Biochemist: The target is a bacterial thymidylate kinase-like domain-containing protein.

Target sequence: MLDANKKDRKKKNIPLIVEVAGLAGAGKTTLVRLMSQRMGRIFVGPELELRRINQIPIFVAQVTSLLPFLLQSCLTSRWFTWDELKAMAYLNGWTRILAQQATSQNMILLLDHGPIFKMATLNAFGPERLKKKGAEKWWNKMFEQWAHTLDMIIWLDAPNTILRDRINNRVQKHIVKGKPQQETEEFLTLYRKSFEEILAAMKSKSGPTFYQIDRASNSIENVVDEILYVLARNN

Starting minibinder: DDKVIIFYIFSNDDDDYKLWKFSNEDVTVFVEKTKKGLTILFIDKDGNALLFIFEYDEDGDIELVFVFVRNEDGDFVLIYVDEN

The predicted pose of the binder on its target:
């Protein structure tokens, strides 16, 4: 008998919330697309969009709870960007929305830019307010609630050299695309360290299953097949 | 958080304009939605204020974000601009 309620070995269709995490160039977007094309219960999880009127009250509630951080940030460090503010609002309160959607529609929600991504980005590049002593309580709350919400974290790992080549050769814009090799290496190293810190904190909370994949030695198709096999066994 | 109370909602028949007021003992929030954008004002119990102005593009996506904070003189000071 498995230890976790959500990870029971019985063959049935159970809802799951899964994040695919990895540095730029690791193949997250391709993996998510292929997985959703291959299995009809896999859907990309929703993001916060203020053009949707039903999300305005949710955003207001989250910003209200963040208000002390937001006001103090003006005094002690640079202001949060719009993407950072959306990330904090998502982290504060999106757990319930994801859980309700996964359960009510009996689906596997796949997160490309989920809580691990958002926490790692804020940890690496966010304003200093988040790195100060007063933020520890907020971070611990985020680790705890997201450890209870995520069922699985898939870490797509690759050497920085491979990531640089992929970033420079793809169509999408990226902050380091076309930049000197040293600047790109510093960016990737900082970001990798941040992901490793977030993943370690999540592992200490006991909750999601962690699955690390070496993209340097595995084709994307083999990775897709392996993950779908694991997901099908849980369903 | 659970204690946010809506005191007033106004909208026209075409959903071209909506106005909300949310409050609890610690904060009051005003939200105004128009075809051109979204304005959100937060005021805490001490009179500190945070004002967001979002401007839509032609497709209804947020194109510009302005953030203001109220200073000690009561004036709103722009602290951030983001173009999407």

Structural biologist: All structures and effects here are computed predictions, with no experimental confirmation.

Biochemist: The binder's D82, on its last strand, rests against target W82. Would you expect D82Q to loosen the binder's hold?

Structural biologist: No, it is predicted to tighten it, so Q82 stays. Glutamine keeps that contact and hydrogen-bonds to the tryptophan's backbone, while binder I79 gains target C74. A longer, neutral side chain may sit better beside the ring.

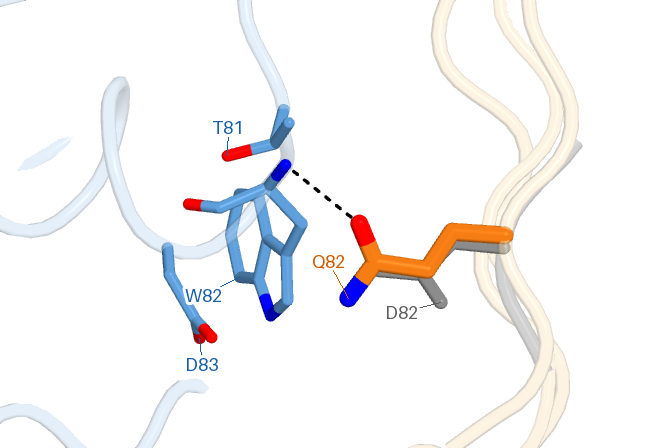
D82Q near target T81, W82 and D83, with the old side chain gray, the new orange and target residues blue. These views use one predicted model apiece and draw its polar contacts as dashes; a bond that most other predictions lack is treated as absent in the text.

Biochemist: Binder L50, on strand 5, contacts target L67, L70 and W79. After L50I, is binding more or less avid?

Structural biologist: Less avid than the best design so far, by prediction. Isoleucine trades target W79 for L71, and binder I79 loses target C74. Branching nearer the backbone probably fits this hydrophobic patch less well.

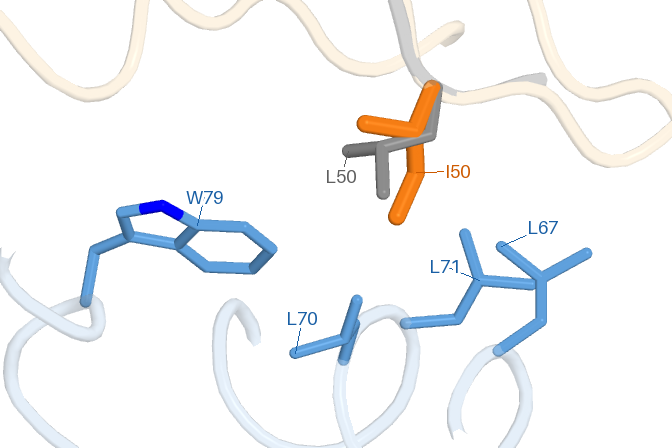
L50I with target L67, L70, L71 and W79.

Biochemist: Binder W20 covers target I53 and I56, while V31 grazes target I56 and V60. Should I expect W20M with V31Y to leave binding intact, or change it?

Structural biologist: Change it, much for the worse, in the prediction. No reliable docking emerges. Losing a broad ring or crowding the target's helix with tyrosine could each be responsible.

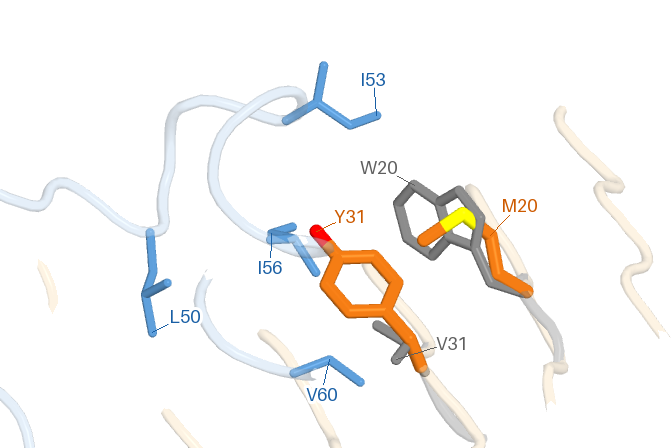
W20M and V31Y overlaid on the earlier pose, with target L50, I53, I56 and V60.

Biochemist: Binder L50 and Y80 both touch target W79, and Y80 also meets target T81. Is binding lower or higher after L50Y with Y80L?

Structural biologist: Predicted binding is far lower, and the placement uncertain. Tyrosine may be too bulky among the target's leucines, though the ring removed at 80 could matter too.

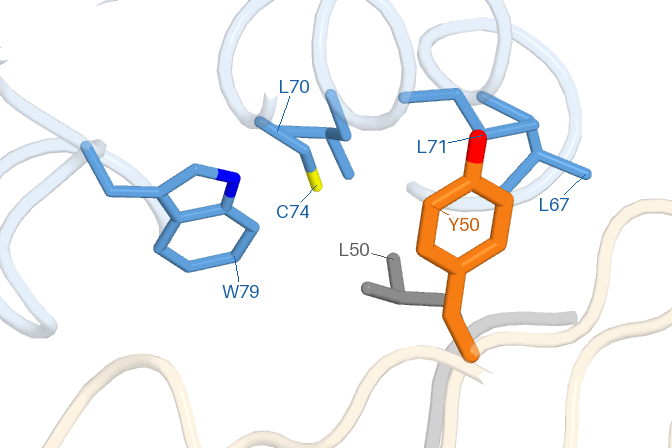
L50Y overlaid on the earlier pose, with target L67, L70, L71, C74 and W79.

Biochemist: Binder K18 lies against target I53, and F42 against target V60, V63 and L67. Would K18L with F42Y disrupt binding?

Structural biologist: Yes, severely, in the model, which finds no convincing arrangement. Burying a hydroxyl among aliphatic side chains could be costly, but K18L may contribute.

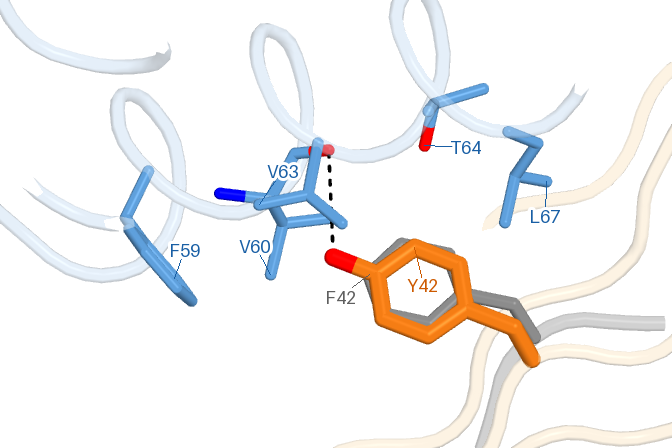
F42Y with target F59, V60, V63, T64 and L67.

Biochemist: Binder I62, in a loop, touches target L50 and W82, and V65, on strand 6, shares that tryptophan. Would I62L with V65F loosen the hold?

Structural biologist: No, the predicted hold tightens, and both carry forward. L62 keeps only target W82, F65 spans target W82 and L85, and binder F52 gains target F59 and V63. The larger ring plausibly fills spare space, although the pair shares the credit.

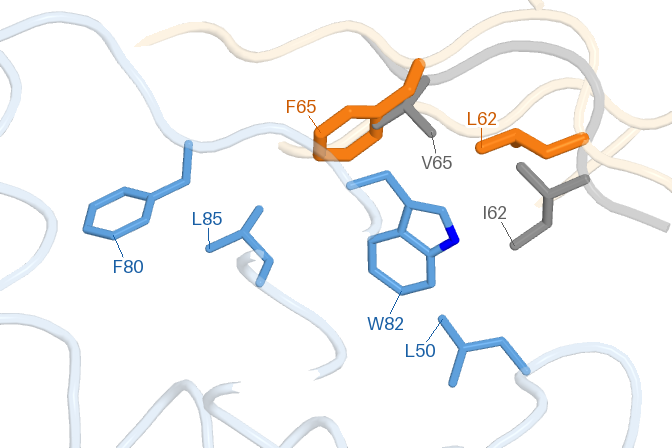
I62L and V65F with target L50, F80, W82 and L85.

Biochemist: Binder K33 meets target I53, and F54 sits against target L50 and W82. After K33W with F54Y, is binding more or less avid?

Structural biologist: Much less avid, the prediction suggests, with no dependable pose. Tryptophan might be oversized, or the new hydroxyl might lack a partner in its hydrophobic surroundings.

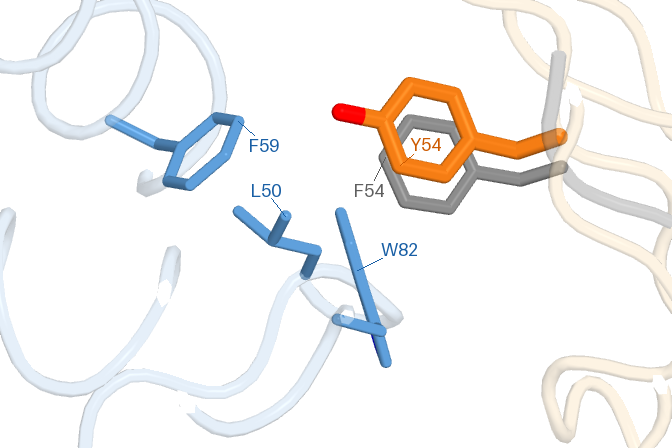
F54Y with target L50, F59 and W82.

Biochemist: Binder F65 contacts target W82 and L85, and Y80 lies along target W79, F80 and T81. Do F65L and Y80Q leave binding intact?

Structural biologist: They change predicted binding for the worse. L65 has no stable partner, Q80 only brushes target W79, and neighboring contacts shuffle. This aromatic stretch of the target seems to favor broad rings opposite it.

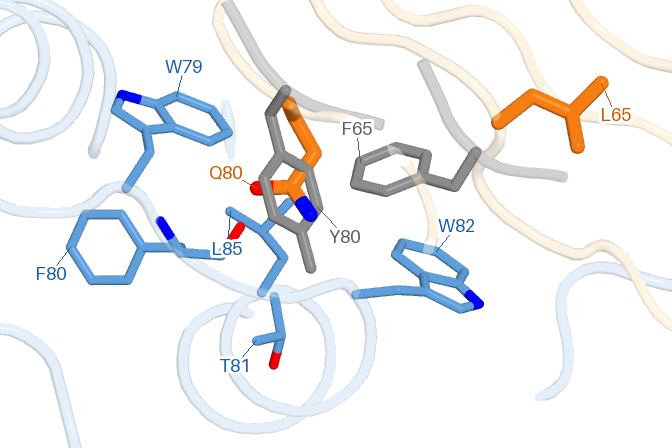
F65L and Y80Q with target W79, F80, T81, W82 and L85.

Biochemist: Binder V31 touches target I56, and V67 touches target W79. Is binding lower or higher after V31W with V67I?

Structural biologist: Far lower, as computed, without a trustworthy complex. Both mutations add bulk where space may be tight, and I cannot separate them.

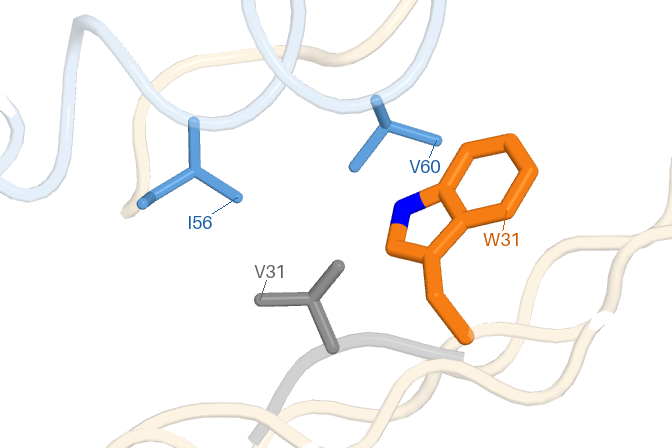
V31W with target I56 and V60.

Biochemist: Binder F52 reaches target F59, V63, W79 and L85, while L62 touches target W82. Would F52I with L62Y disrupt binding?

Structural biologist: Yes, a large loss is predicted, and the docking becomes doubtful. Isoleucine probably cannot bridge those residues, though tyrosine in the loop may also interfere.

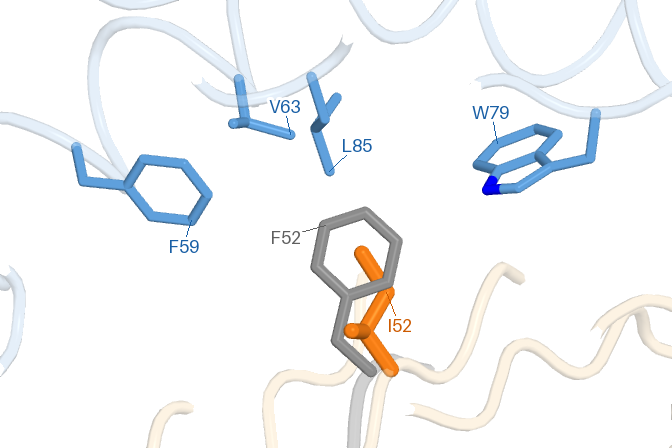
F52I with target F59, V63, W79 and L85.

Biochemist: Binder L38 contacts target L50 and I56, near where F54 meets target L50 and W82. Would L38I with F54Y loosen the hold?

Structural biologist: Yes, greatly, by prediction, leaving no credible pose. Both variants carrying F54Y fare badly, which casts suspicion on the hydroxyl without isolating it.

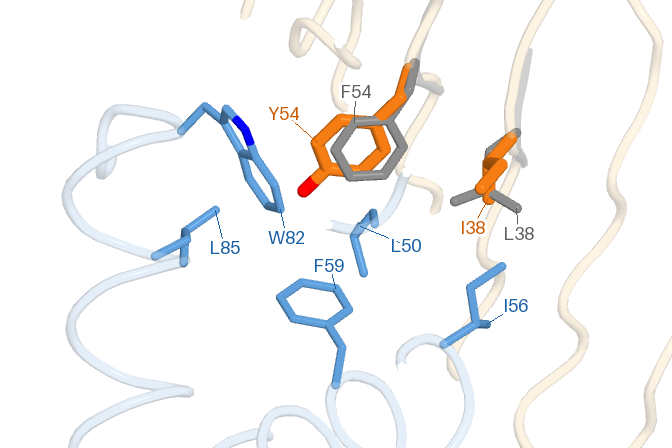
L38I and F54Y overlaid on the earlier pose, with target L50, I56, F59, W82 and L85.

Biochemist: Binder W20 rests on target I53, and Q82 hydrogen-bonds to the backbone of target W82. After W20F with Q82D, is binding more or less avid?

Structural biologist: Far less avid, in the model. Yet F20 keeps its contact and D82 makes the same hydrogen bond, so the contacts don't explain it. The reversal does fit the earlier preference for glutamine.

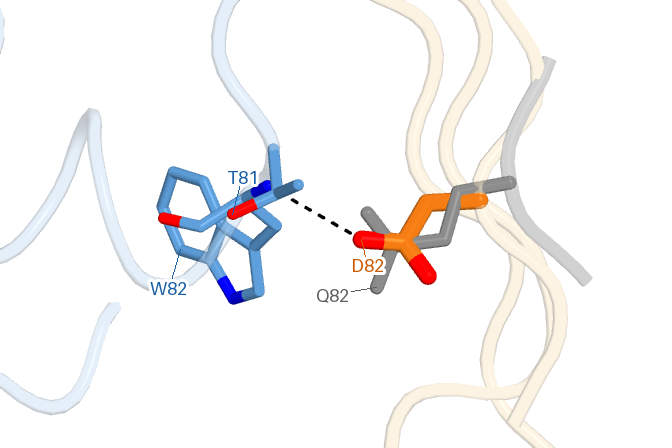
Q82D with target T81 and W82.

Biochemist: On strand 3, binder V29 touches target V60, and K33 touches target I53. Should V29S with K33Y leave binding intact, or change it?

Structural biologist: Change it, for the better, by prediction, and both are kept. S29 only skims target V60 and T64, but Y33 covers target I53 and I56. A flat ring may suit those isoleucines better than lysine, although serine could also help.

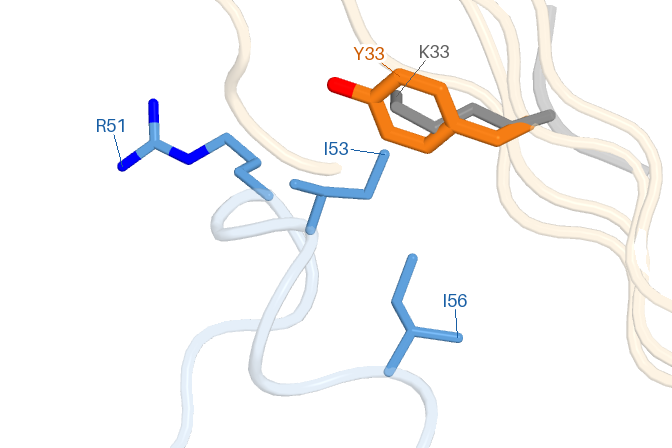
K33Y with target R51, I53 and I56.

Biochemist: Binder V31 meets target I56, and F52 contacts target F59, V63 and L85. Is binding lower or higher after V31L with F52S?

Structural biologist: Predicted binding is much lower. L31 adds target V60, but S52 makes no lasting contact, and binder W20 and L38 lose contacts despite new ones near the binder's N-terminus. Serine probably leaves a hydrophobic hollow unfilled.

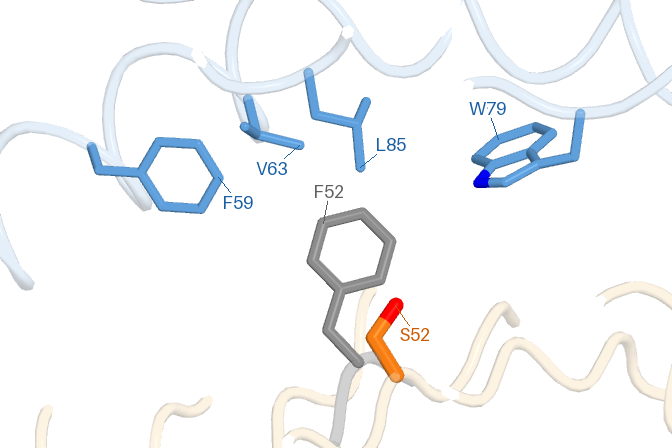
F52S with target F59, V63, W79 and L85.

Biochemist: Binder K18 touches target I53, and N24, in a loop, grazes target T64. Would K18Y with N24K disrupt binding?

Structural biologist: No, predicted binding looks undisturbed, and the best design so far stands. Y18 keeps target I53, and K24 skims target A61 and T64. New hydrogen bonds from binder E25 and Y33 bring no net gain, perhaps because water competes at the rim.

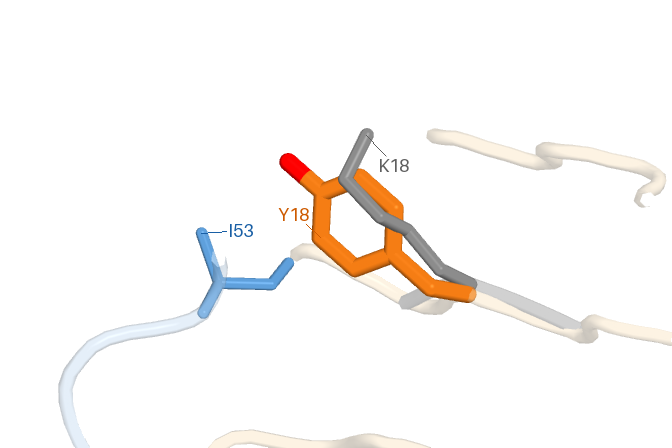
K18Y with target I53.

Biochemist: Binder G60 makes a backbone hydrogen bond to target R51, and Y80 contacts target W79, F80 and T81. Would G60F with Y80W loosen the hold?

Structural biologist: Yes, it is predicted to loosen. F60 leans on the arginine without that bond, W80 loses target F80, and other contacts shift. The loop may need glycine's flexibility, or tryptophan may fit poorly.

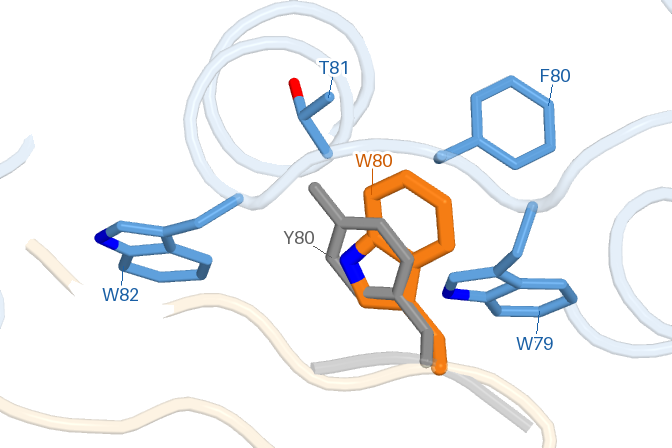
Y80W with target W79, F80, T81 and W82.

Biochemist: Binder Y33 covers target I53 and I56, while D44 brushes target L67 and L71. After Y33F with D44S, is binding more or less avid?

Structural biologist: Much less avid, as modelled. Both positions keep their partners, so local contacts don't explain it. Binder K18, L38 and L50 each lose a contact while others form, perhaps reflecting a shifted fit.

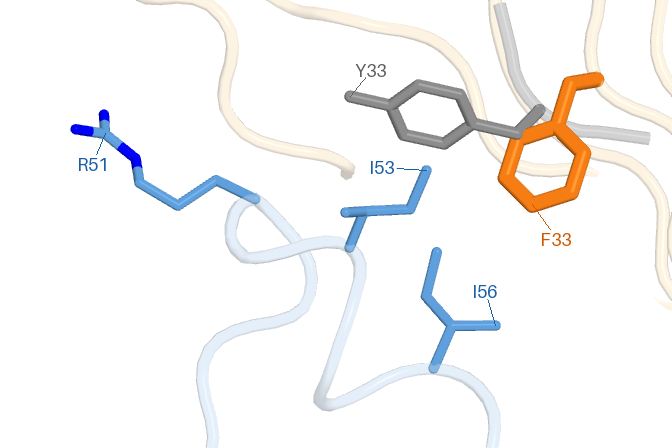
Y33F with target R51, I53 and I56.

Biochemist: Binder A49, on strand 5, just reaches target L71. Should A49L leave binding intact, or change it?

Structural biologist: Change it, for the worse, in the prediction. Leucine finds no steady partner, and binder L38, F42 and L50 lose contacts, despite gains elsewhere. The bulk may disturb the binder's own packing.

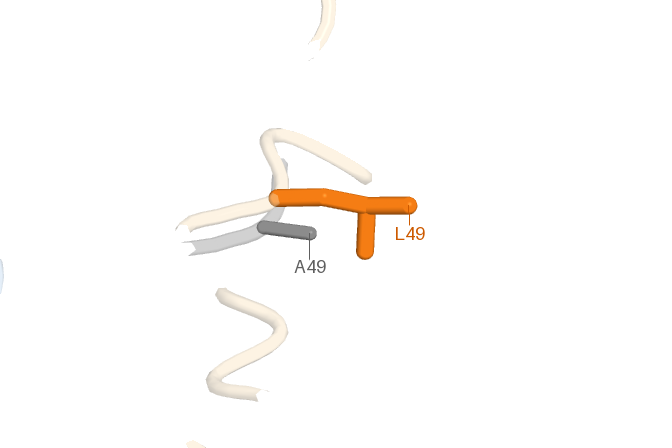
A49L, with no target residue close enough to draw.

Biochemist: Which design is best overall?

Structural biologist: The one combining V29S, K33Y, I62L, V65F and D82Q. Its predicted binding is far better than the starting design's, with a confidently modelled interface.

Final sequence: DDKVIIFYIFSNDDDDYKLWKFSNEDVTSFVEYTKKGLTILFIDKDGNALLFIFEYDEDGDLELFFVFVRNEDGDFVLIYVQEN

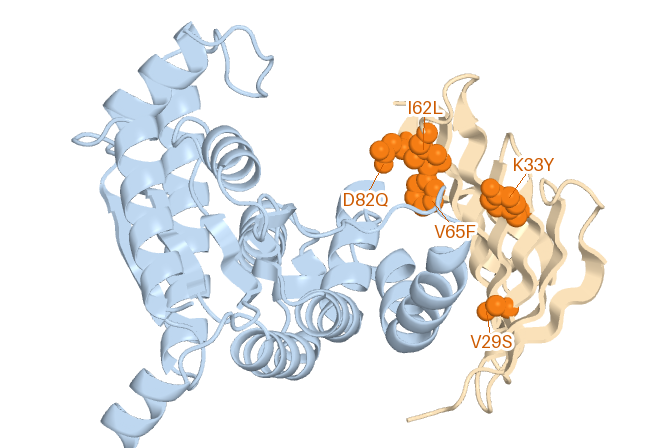
The final complex, target pale blue and binder pale orange, with side chains that differ from the start as orange spheres.

Biochemist: What does this target want from a binder?

Structural biologist: The predictions favor a hydrophobic sheet laid against its helices and loops. Binder W20 and Y33 put rings on target I53 and I56, beside a compact V31. Phenylalanines at binder 42, 52, 54 and 65 cover the surface from target F59, V60 and V63 to W82 and L85. Binder L50 and Y80 hold target W79. Polar contacts sit at the edges, with binder G60 and D61 engaging target R51, and a neutral Q82 bonding to the backbone of target W82.

The predictions disfavor shrinking the rings at binder 20, 52, 65 and 80, adding hydroxyls at 42 or 54, enlarging 31 or 49, and replacing leucine at 50. Most of those warnings come from paired mutations, so they are less certain than the ones against L50I and A49L.